Mutations in a minibinder against a DUF1508 domain-containing protein

A phenylalanine, set beside a proline in a loop, was the most distinctive residue of the site addressed here. The target was a DUF1508 domain-containing protein from Gammaproteobacteria, and the binder was a helical minibinder of 83 residues. All structures and outcomes below were computed rather than measured, and real binding may differ.

Target sequence: MASKYKLFKGTDGQYYFSLTAENGERILQSEGYLQKAGAQNGIQSCRAHSPVDWNYKQHQSLSGFWFTLTAVNGQVIGRSEMYVSAAGRDNGIAAVKRCGPFAPVEDLTPASAY

Starting binder sequence: SPLPPLSPEEFVRAMREIAEEIERSEVDPADPKLAAGLAYATVQYMEDRREALRLLEEERARGSPREREFYDALIRSLRRLLA

Co-folded model of the target and the binder:
């Protein structure tokens, strides 16, 4: 299974993207966008920011370990799943760095009337 | 640990797919943040960066007007990193 961005419309009517690794694991999930173009721009922002360590913020709580990828303006590009260990979180960051720049987009949004 | 390098064939395939995504969307093909980020990634993941530049120039030559804007911005950014 190859890595990919999945671009989709959620049940709330908003547009999202997620990044999946070669094993099918979702390694990054965007917030919702009111317009498809916003999610498409978000994917390109993820490509641009994912190679650089400085753009990752590492978090932990009683619930576990997680990370966010942030743009230079402070906007959150995406958020990881919850990991049970810091090592798992570190592996997730490595996966986003590996997959984020070059993964192809699978557009799962409904076709527009045209 | 270090990430494995992309082969030239994998790199070209990825660039063609990105160019096609941009063609099908309203994304600015010449977005300077995208160009800079992809240029940086090219330096990190390609062993032969001059070959990567040559491959991009070949793909640019075959591109539509919007695809050429994408490749031009990327080539400019990559040249700056290799200077």
């Amino acid at each position: 299974m190859a890595s990919k961005y999945k671009l989709f419309k959620g049940t709330d009517g908003q547009y999202y993207f997620s990044l999946t690794a070669e094993n099918g694991e979702r390694i990054l999930q965007s917030e919702g966008y009111l317009q498809k173009a916003g999610a498409q721009n978000g994917i390109q922002s993820c490509r641009a920011h994912s190679p650089v360590d400085w753009n990752y913020k590492q978090h932990q709580s009683l619930s576990g370990f997680w990370f966010t990828l942030t743009a230079v303006n402070g906007q959150v590009i995406g958020r990881s799943e919850m990991y049970v260990s810091a090592a798992g979180r570190d592996n997730g960051i490595a996966a986003v760095k590996r997959c984020g720049p070059f993964a192809p987009v699978e557009d799962l949004t409904p076709a527009s009337a045209y | 640990s270090p990430l494995p390098p992309l082969s030239p064939e994998e790199f070209v395939r990825a660039m063609r797919e990105i160019a096609e995504e941009i063609e099908r969307s309203e994304v600015d093909p010449a977005d300077p943040k995208l160009a800079a980020g992809l240029a940086y990634a090219t330096v990190q993941y390609m062993e032969d960066r001059r070959e990567a530049l040559r491959l991009l120039e070949e793909e640019r030559a075959r591109g539509s007007p919007r695809e050429r804007e994408f490749y031009d911005a990327l080539i400019r950014s990559l040249r700056r990193l290799l200077a």

In the starting model, that phenylalanine, target Phe102, was surrounded by binder Leu6, Ala14, Met15, Ile18, Leu38, Ala41 and Tyr45. Binder Tyr40 lay against target Pro51 and Val52, while binder Glu21, Val27 and Leu34 met a target helix carrying Gln40, Gln44 and Arg47. Each step applied one or more mutations to the best design so far.

Step 1. In the binder's first helix, glutamate 17 was changed to arginine and glutamate 21 to alanine, and predicted binding was far weaker. Glu17 had only grazed target Pro104, but Glu21 had formed a salt bridge with target Arg47, rested against Val105 and hydrogen-bonded to its backbone. The variant could not be placed reliably on the target. Losing the Glu21 carboxylate seemed the likelier cause, although the mutations were not separated. Both were discarded.

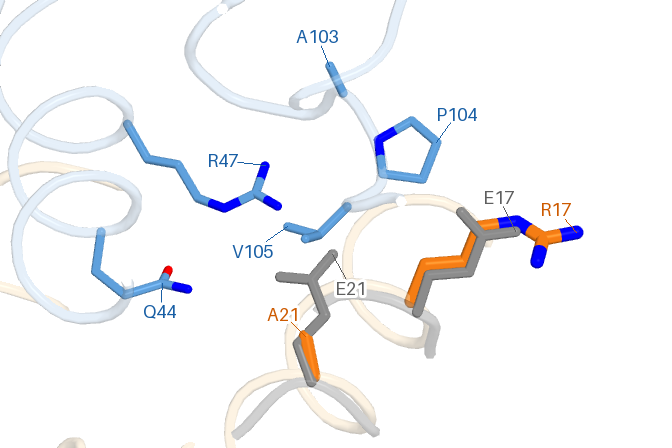
Glutamate 21 to alanine and glutamate 17 to arginine, overlaid on the earlier pose near target Arg47, Pro104 and Val105, with old side chains gray, new ones orange and target residues blue. Dashes in these pictures mark polar contacts in a single prediction; the discussion ignores those that don't recur across predictions.

Step 2. Mutating tyrosine 40 to leucine, in the binder's second helix, left computed binding about the same. The ring had lain against target Pro51 and Val52, which leucine scarcely reached, and binder Ala41 lost its contact with Pro51. Close packing on this hydrophobic patch therefore appeared dispensable. The starting design was retained.

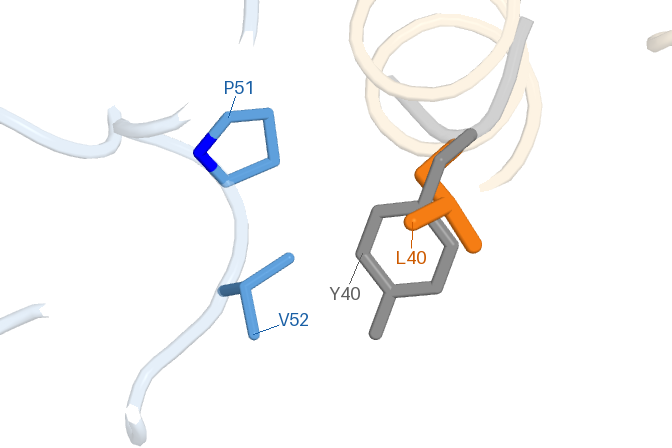
Tyrosine 40 to leucine, beside target Pro51 and Val52.

Step 3. With alanine 41 changed to methionine in the second helix, the binder was predicted to bind far worse. The alanine methyl group had fitted among target Pro51, Pro101 and Phe102, and no dependable complex emerged with methionine. A longer side chain was probably hard to accommodate where the helix approached the target so closely. Alanine stayed.

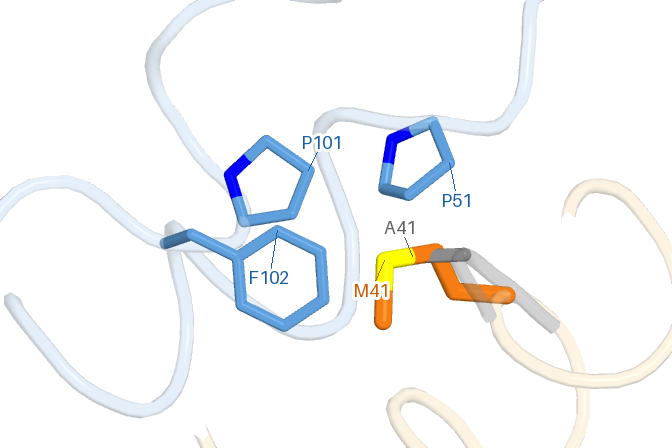
Alanine 41 to methionine, among target Pro51, Pro101 and Phe102.

Step 4. Glycine 37 to aspartate was combined with tyrosine 45 to phenylalanine, both in the second helix, and computed binding went down sharply. Binder Gly37 had lightly touched target Ala48 and Pro51. Binder Tyr45 had leaned on target Phe102 and hydrogen-bonded to the backbone of Lys97. The variant had no trustworthy pose, so it remained unclear whether a charge in a tight space or the missing hydroxyl did the harm. Neither mutation was kept.

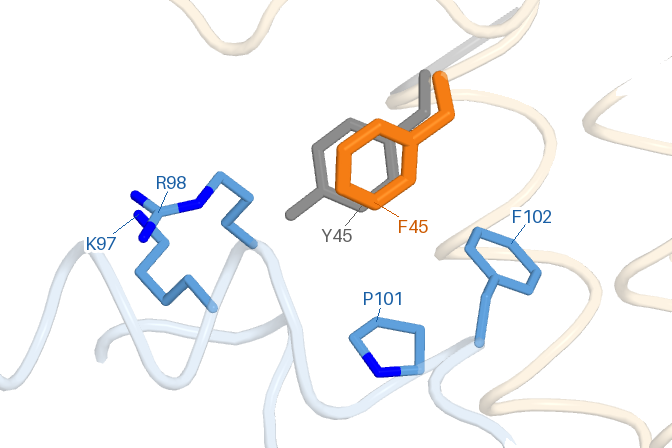
Tyrosine 45 to phenylalanine, overlaid on the earlier pose near target Lys97, Arg98 and Phe102.

Step 5. Changing alanine 14 to phenylalanine and isoleucine 18 to leucine, in the first helix, made predicted binding much weaker. Binder Phe14 still met target Phe102, whereas Leu18 kept target Arg47 but lost Phe102. Binder Glu21 also lost its hydrogen bond to the target Val105 backbone. The added bulk or altered branching may have shifted the helix, and the pair was dropped.

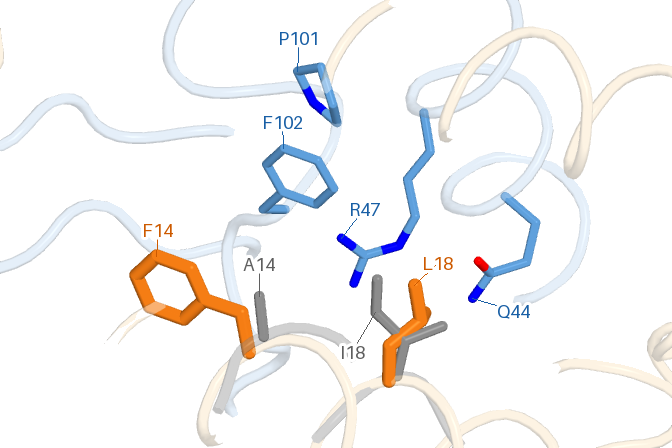
Isoleucine 18 to leucine and alanine 14 to phenylalanine, with target Arg47, Pro101 and Phe102.

Step 6. Glutamate 17 was mutated to lysine and tyrosine 40 to methionine, and the design was predicted to bind worse. Binder Lys17 brushed target Pro104 as glutamate had, and Met40 preserved the packing on target Pro51 and Val52. Binder Ala41 lost Pro51, but that had happened without penalty in step 2, so the contacts did not explain the decline. The starting design remained the best so far.

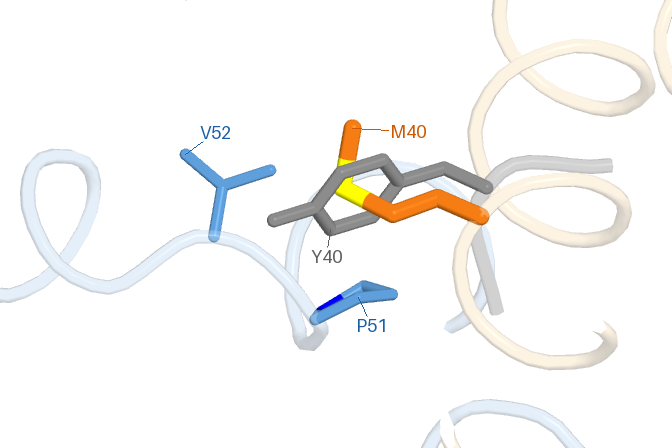
Tyrosine 40 to methionine, beside target Pro51 and Val52.

Step 7. After mutation of glutamate 21 to proline and leucine 34 to methionine, computed binding fell steeply. Leu34, in the binder's second helix, had rested on target Gln44 and Arg47, and the variant found no convincing position on the target. Proline could not replace the salt bridge to Arg47 and tends to break helices, which offered a likely explanation, though methionine may have contributed. Both were rejected.

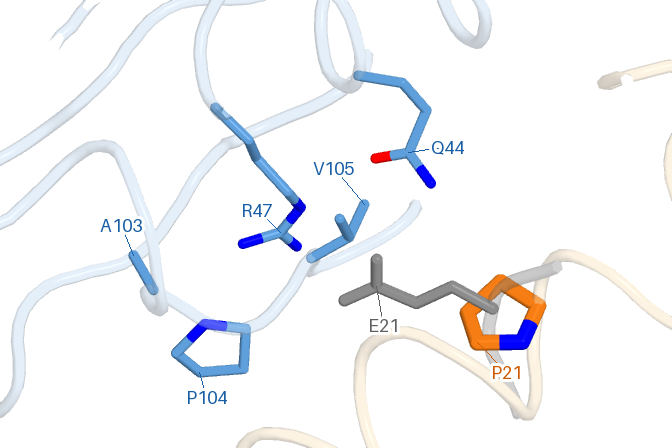
Glutamate 21 to proline, near target Gln44, Arg47 and Val105.

Step 8. Glutamate 21 to lysine, together with lysine 33 to phenylalanine in the second helix, gave far weaker predicted binding. Binder Lys33 had made only glancing contact with target Ala48. At position 21, a positive charge replaced the acidic partner of target Arg47. Repulsion was plausible, but the modelled complex was too uncertain to inspect, and the mutations were set aside.

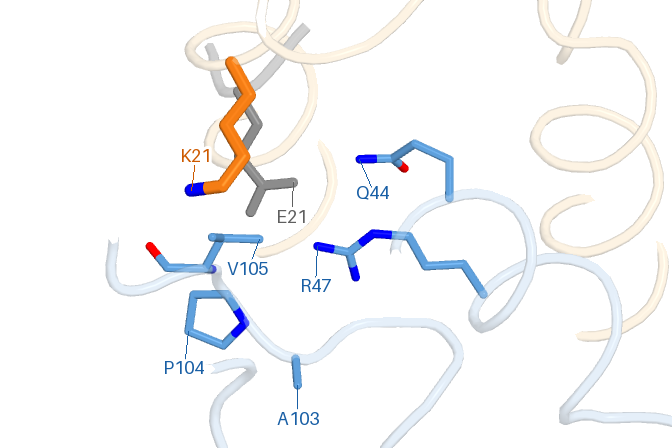
Glutamate 21 to lysine, overlaid on the earlier pose near target Gln44, Arg47 and Val105.

Step 9. Glutamate 21 to arginine was tried alone, and the binder was predicted to bind far worse. This mutation was enough to abolish a reliable pose. It removed the carboxylate that had paired with target Arg47 and presumably the hydrogen bond to the Val105 backbone. The result supported the inference that losing Glu21 had contributed to steps 1, 7 and 8. Glutamate was retained.

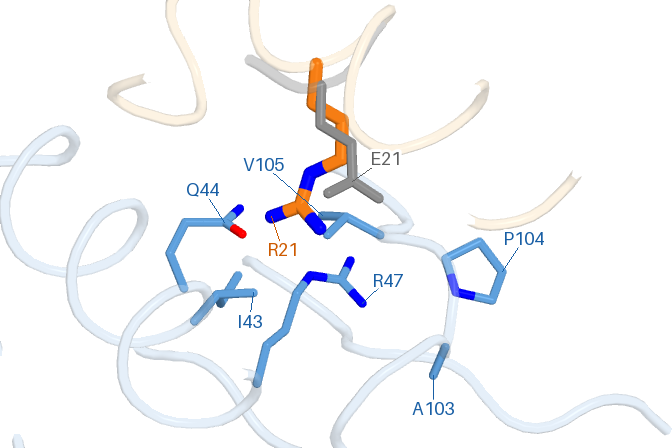
Glutamate 21 to arginine, overlaid on the earlier pose near target Ile43, Arg47 and Val105.

Step 10. Isoleucine 22 to leucine, in the first helix, was paired with valine 27 to leucine, in the following loop, and computed binding went up. Binder Ile22 had lacked a steady target contact, whereas Leu22 reached target Gln44. Binder Val27 had met target Gln40 and Gln44, and Leu27 lay against Gln40 and Asn41. The leucines apparently covered more of this helix, whose polar side chains also offer carbon surface for packing. Neither could be credited alone, and both entered the best design so far.

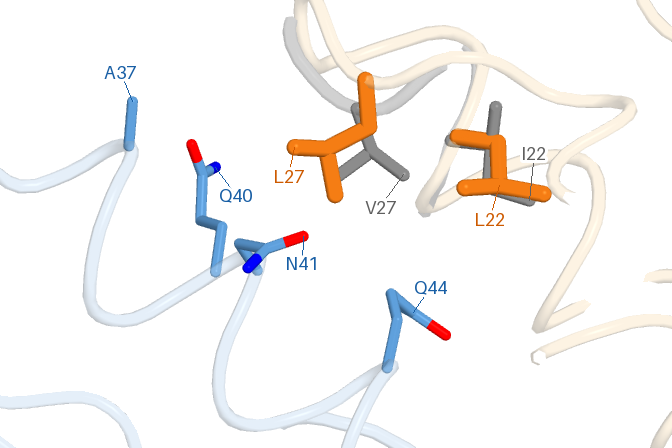
Valine 27 to leucine and isoleucine 22 to leucine, with target Gln40, Asn41 and Gln44.

Step 11. When isoleucine 18 was changed to asparagine and glutamate 21 to arginine, predicted binding was much weaker. In the best design so far, binder Ile18 had leaned on target Arg47, and Glu21 had added a hydrogen bond to target Gln44 to its earlier interactions. No credible complex was obtained for the variant. The charge reversal had sufficed for that in step 9, so the effect of the polar asparagine remained unknown. Neither was adopted.

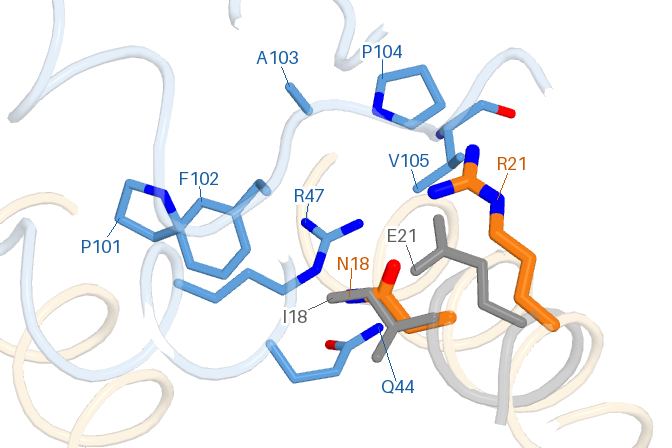
Glutamate 21 to arginine and isoleucine 18 to asparagine, overlaid on the earlier pose near target Gln44, Arg47, Phe102 and Val105.

Step 12. With lysine 33 mutated to isoleucine, the design was predicted to bind better. Binder Lys33 had skimmed target Ala48, and Ile33 touched Ala48 and His49 just as lightly, so the contacts explained little. Removing a positive charge near the target helix bearing Arg47, or presenting a hydrophobic surface to Ala48, may have helped. Ile33 was carried forward.

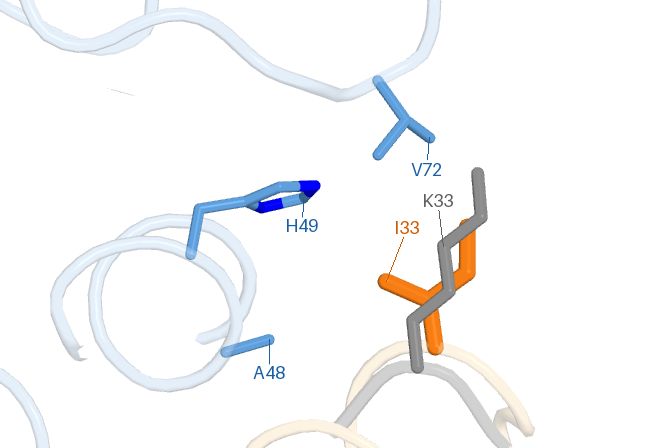
Lysine 33 to isoleucine, with target Ala48, His49 and Val72.

Step 13. Leucine 6 to isoleucine, in the binder's opening loop, and tyrosine 45 to arginine together made predicted binding stronger. Both positions stayed against target Phe102, while the hydrogen bond from position 45 moved from the backbone of target Lys97 to that of Arg98. Elsewhere, binder Leu3, Phe11 and Leu38 gained contacts with target Lys97, Phe102 and Arg47, respectively. Arginine can lie along an aromatic ring while donating a hydrogen bond, which may have suited this spot, but its contribution was not isolated. Both mutations were kept.

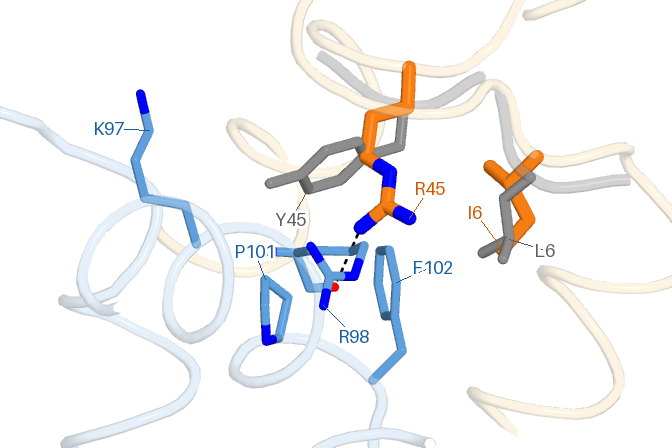
Tyrosine 45 to arginine and leucine 6 to isoleucine, with target Lys97, Arg98 and Phe102.

Step 14. Alanine 41 was changed to tyrosine, and computed binding went down. Tyrosine still met target Pro51, Pro101 and Phe102, but binder Leu3, Pro4 and Leu38 lost their respective contacts with target Lys97, Arg98 and Arg47. The ring may have wedged the surfaces apart. As in step 3, a larger residue was disfavored, although the milder penalty here suggested that size was not the only factor. Alanine was again retained.

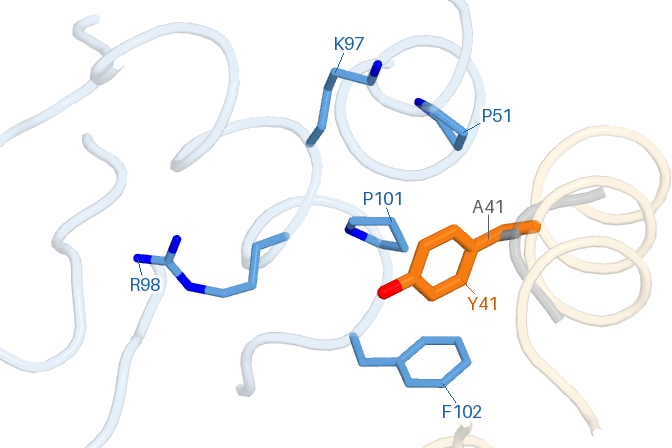
Alanine 41 to tyrosine, with target Pro51, Lys97, Arg98, Pro101 and Phe102.

Step 15. Mutating isoleucine 6 to tryptophan and phenylalanine 11 to methionine weakened predicted binding. Binder Trp6 remained on target Phe102, but Met11, in the first helix, did not hold the contact that Phe11 had made with that ring. Binder Leu3, Pro4 and Leu38 lost the same contacts as in step 14. Either the bulky tryptophan or the missing aromatic partner could have loosened the fit, and both mutations were discarded.

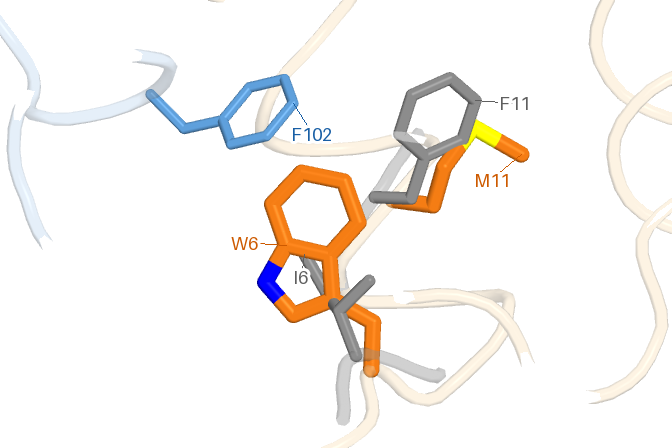
Isoleucine 6 to tryptophan and phenylalanine 11 to methionine, around target Phe102.

Step 16. With glycine 37 changed to tyrosine and threonine 42 to valine in the second helix, the binder was predicted to bind far worse. Binder Gly37 had lain just within reach of target Ala48 and Pro51, as Thr42 had of target Phe102. The variant's placement was unreliable. Together with step 4, this suggested little room for a side chain at position 37, though neither step changed it alone. The pair was not kept.

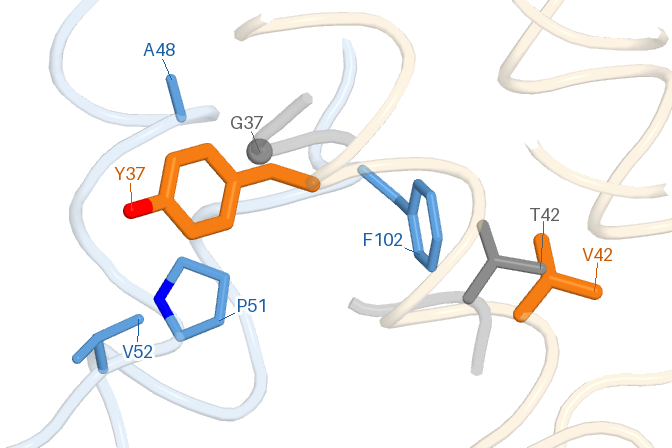
Glycine 37 to tyrosine and threonine 42 to valine, with target Ala48, Pro51, Val52 and Phe102.

The best design overall came from step 13. It carried leucine 6 to isoleucine, isoleucine 22 to leucine, valine 27 to leucine, lysine 33 to isoleucine and tyrosine 45 to arginine. Its predicted binding was far stronger than that of the starting design, and its interface was modelled with confidence.

Final binder sequence: SPLPPISPEEFVRAMREIAEELERSELDPADPILAAGLAYATVQRMEDRREALRLLEEERARGSPREREFYDALIRSLRRLLA

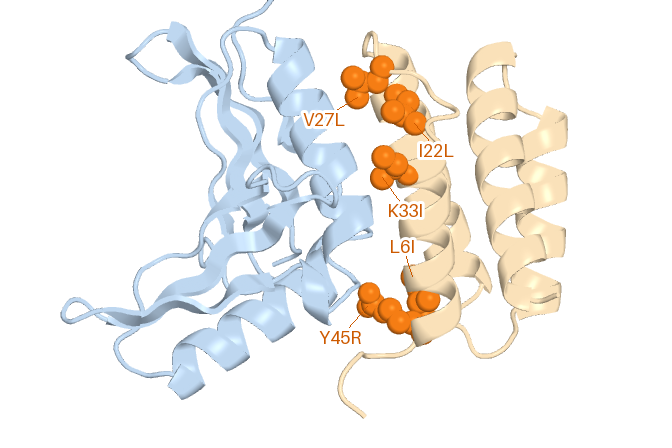
The final complex, with the target pale blue, the binder pale orange and the side chains that differ from the start as orange spheres.

The predictions favored a largely hydrophobic enclosure for target Phe102, formed by binder Ile6, Phe11, Ala14, Met15, Leu38 and Ala41. At its rim, binder Arg45 lay on the ring and hydrogen-bonded to the target Arg98 backbone, while the binder's own Gln44 bonded to the target Pro51 backbone. Along the target helix from Gln40 to His49, the favored design presented aliphatic side chains: leucine at binder positions 22, 27 and 34, and isoleucine at 18 and 33. Binder position 40 accepted either tyrosine or leucine.

The predictions also favored glutamate at binder position 21. Every variant lacking it fared far worse, although the final model showed only its packing on target Val105, without the earlier salt bridge. They argued against a positive charge there, against large side chains at binder position 41 and, less certainly because those mutations came in pairs, against added bulk at positions 6, 14 and 37.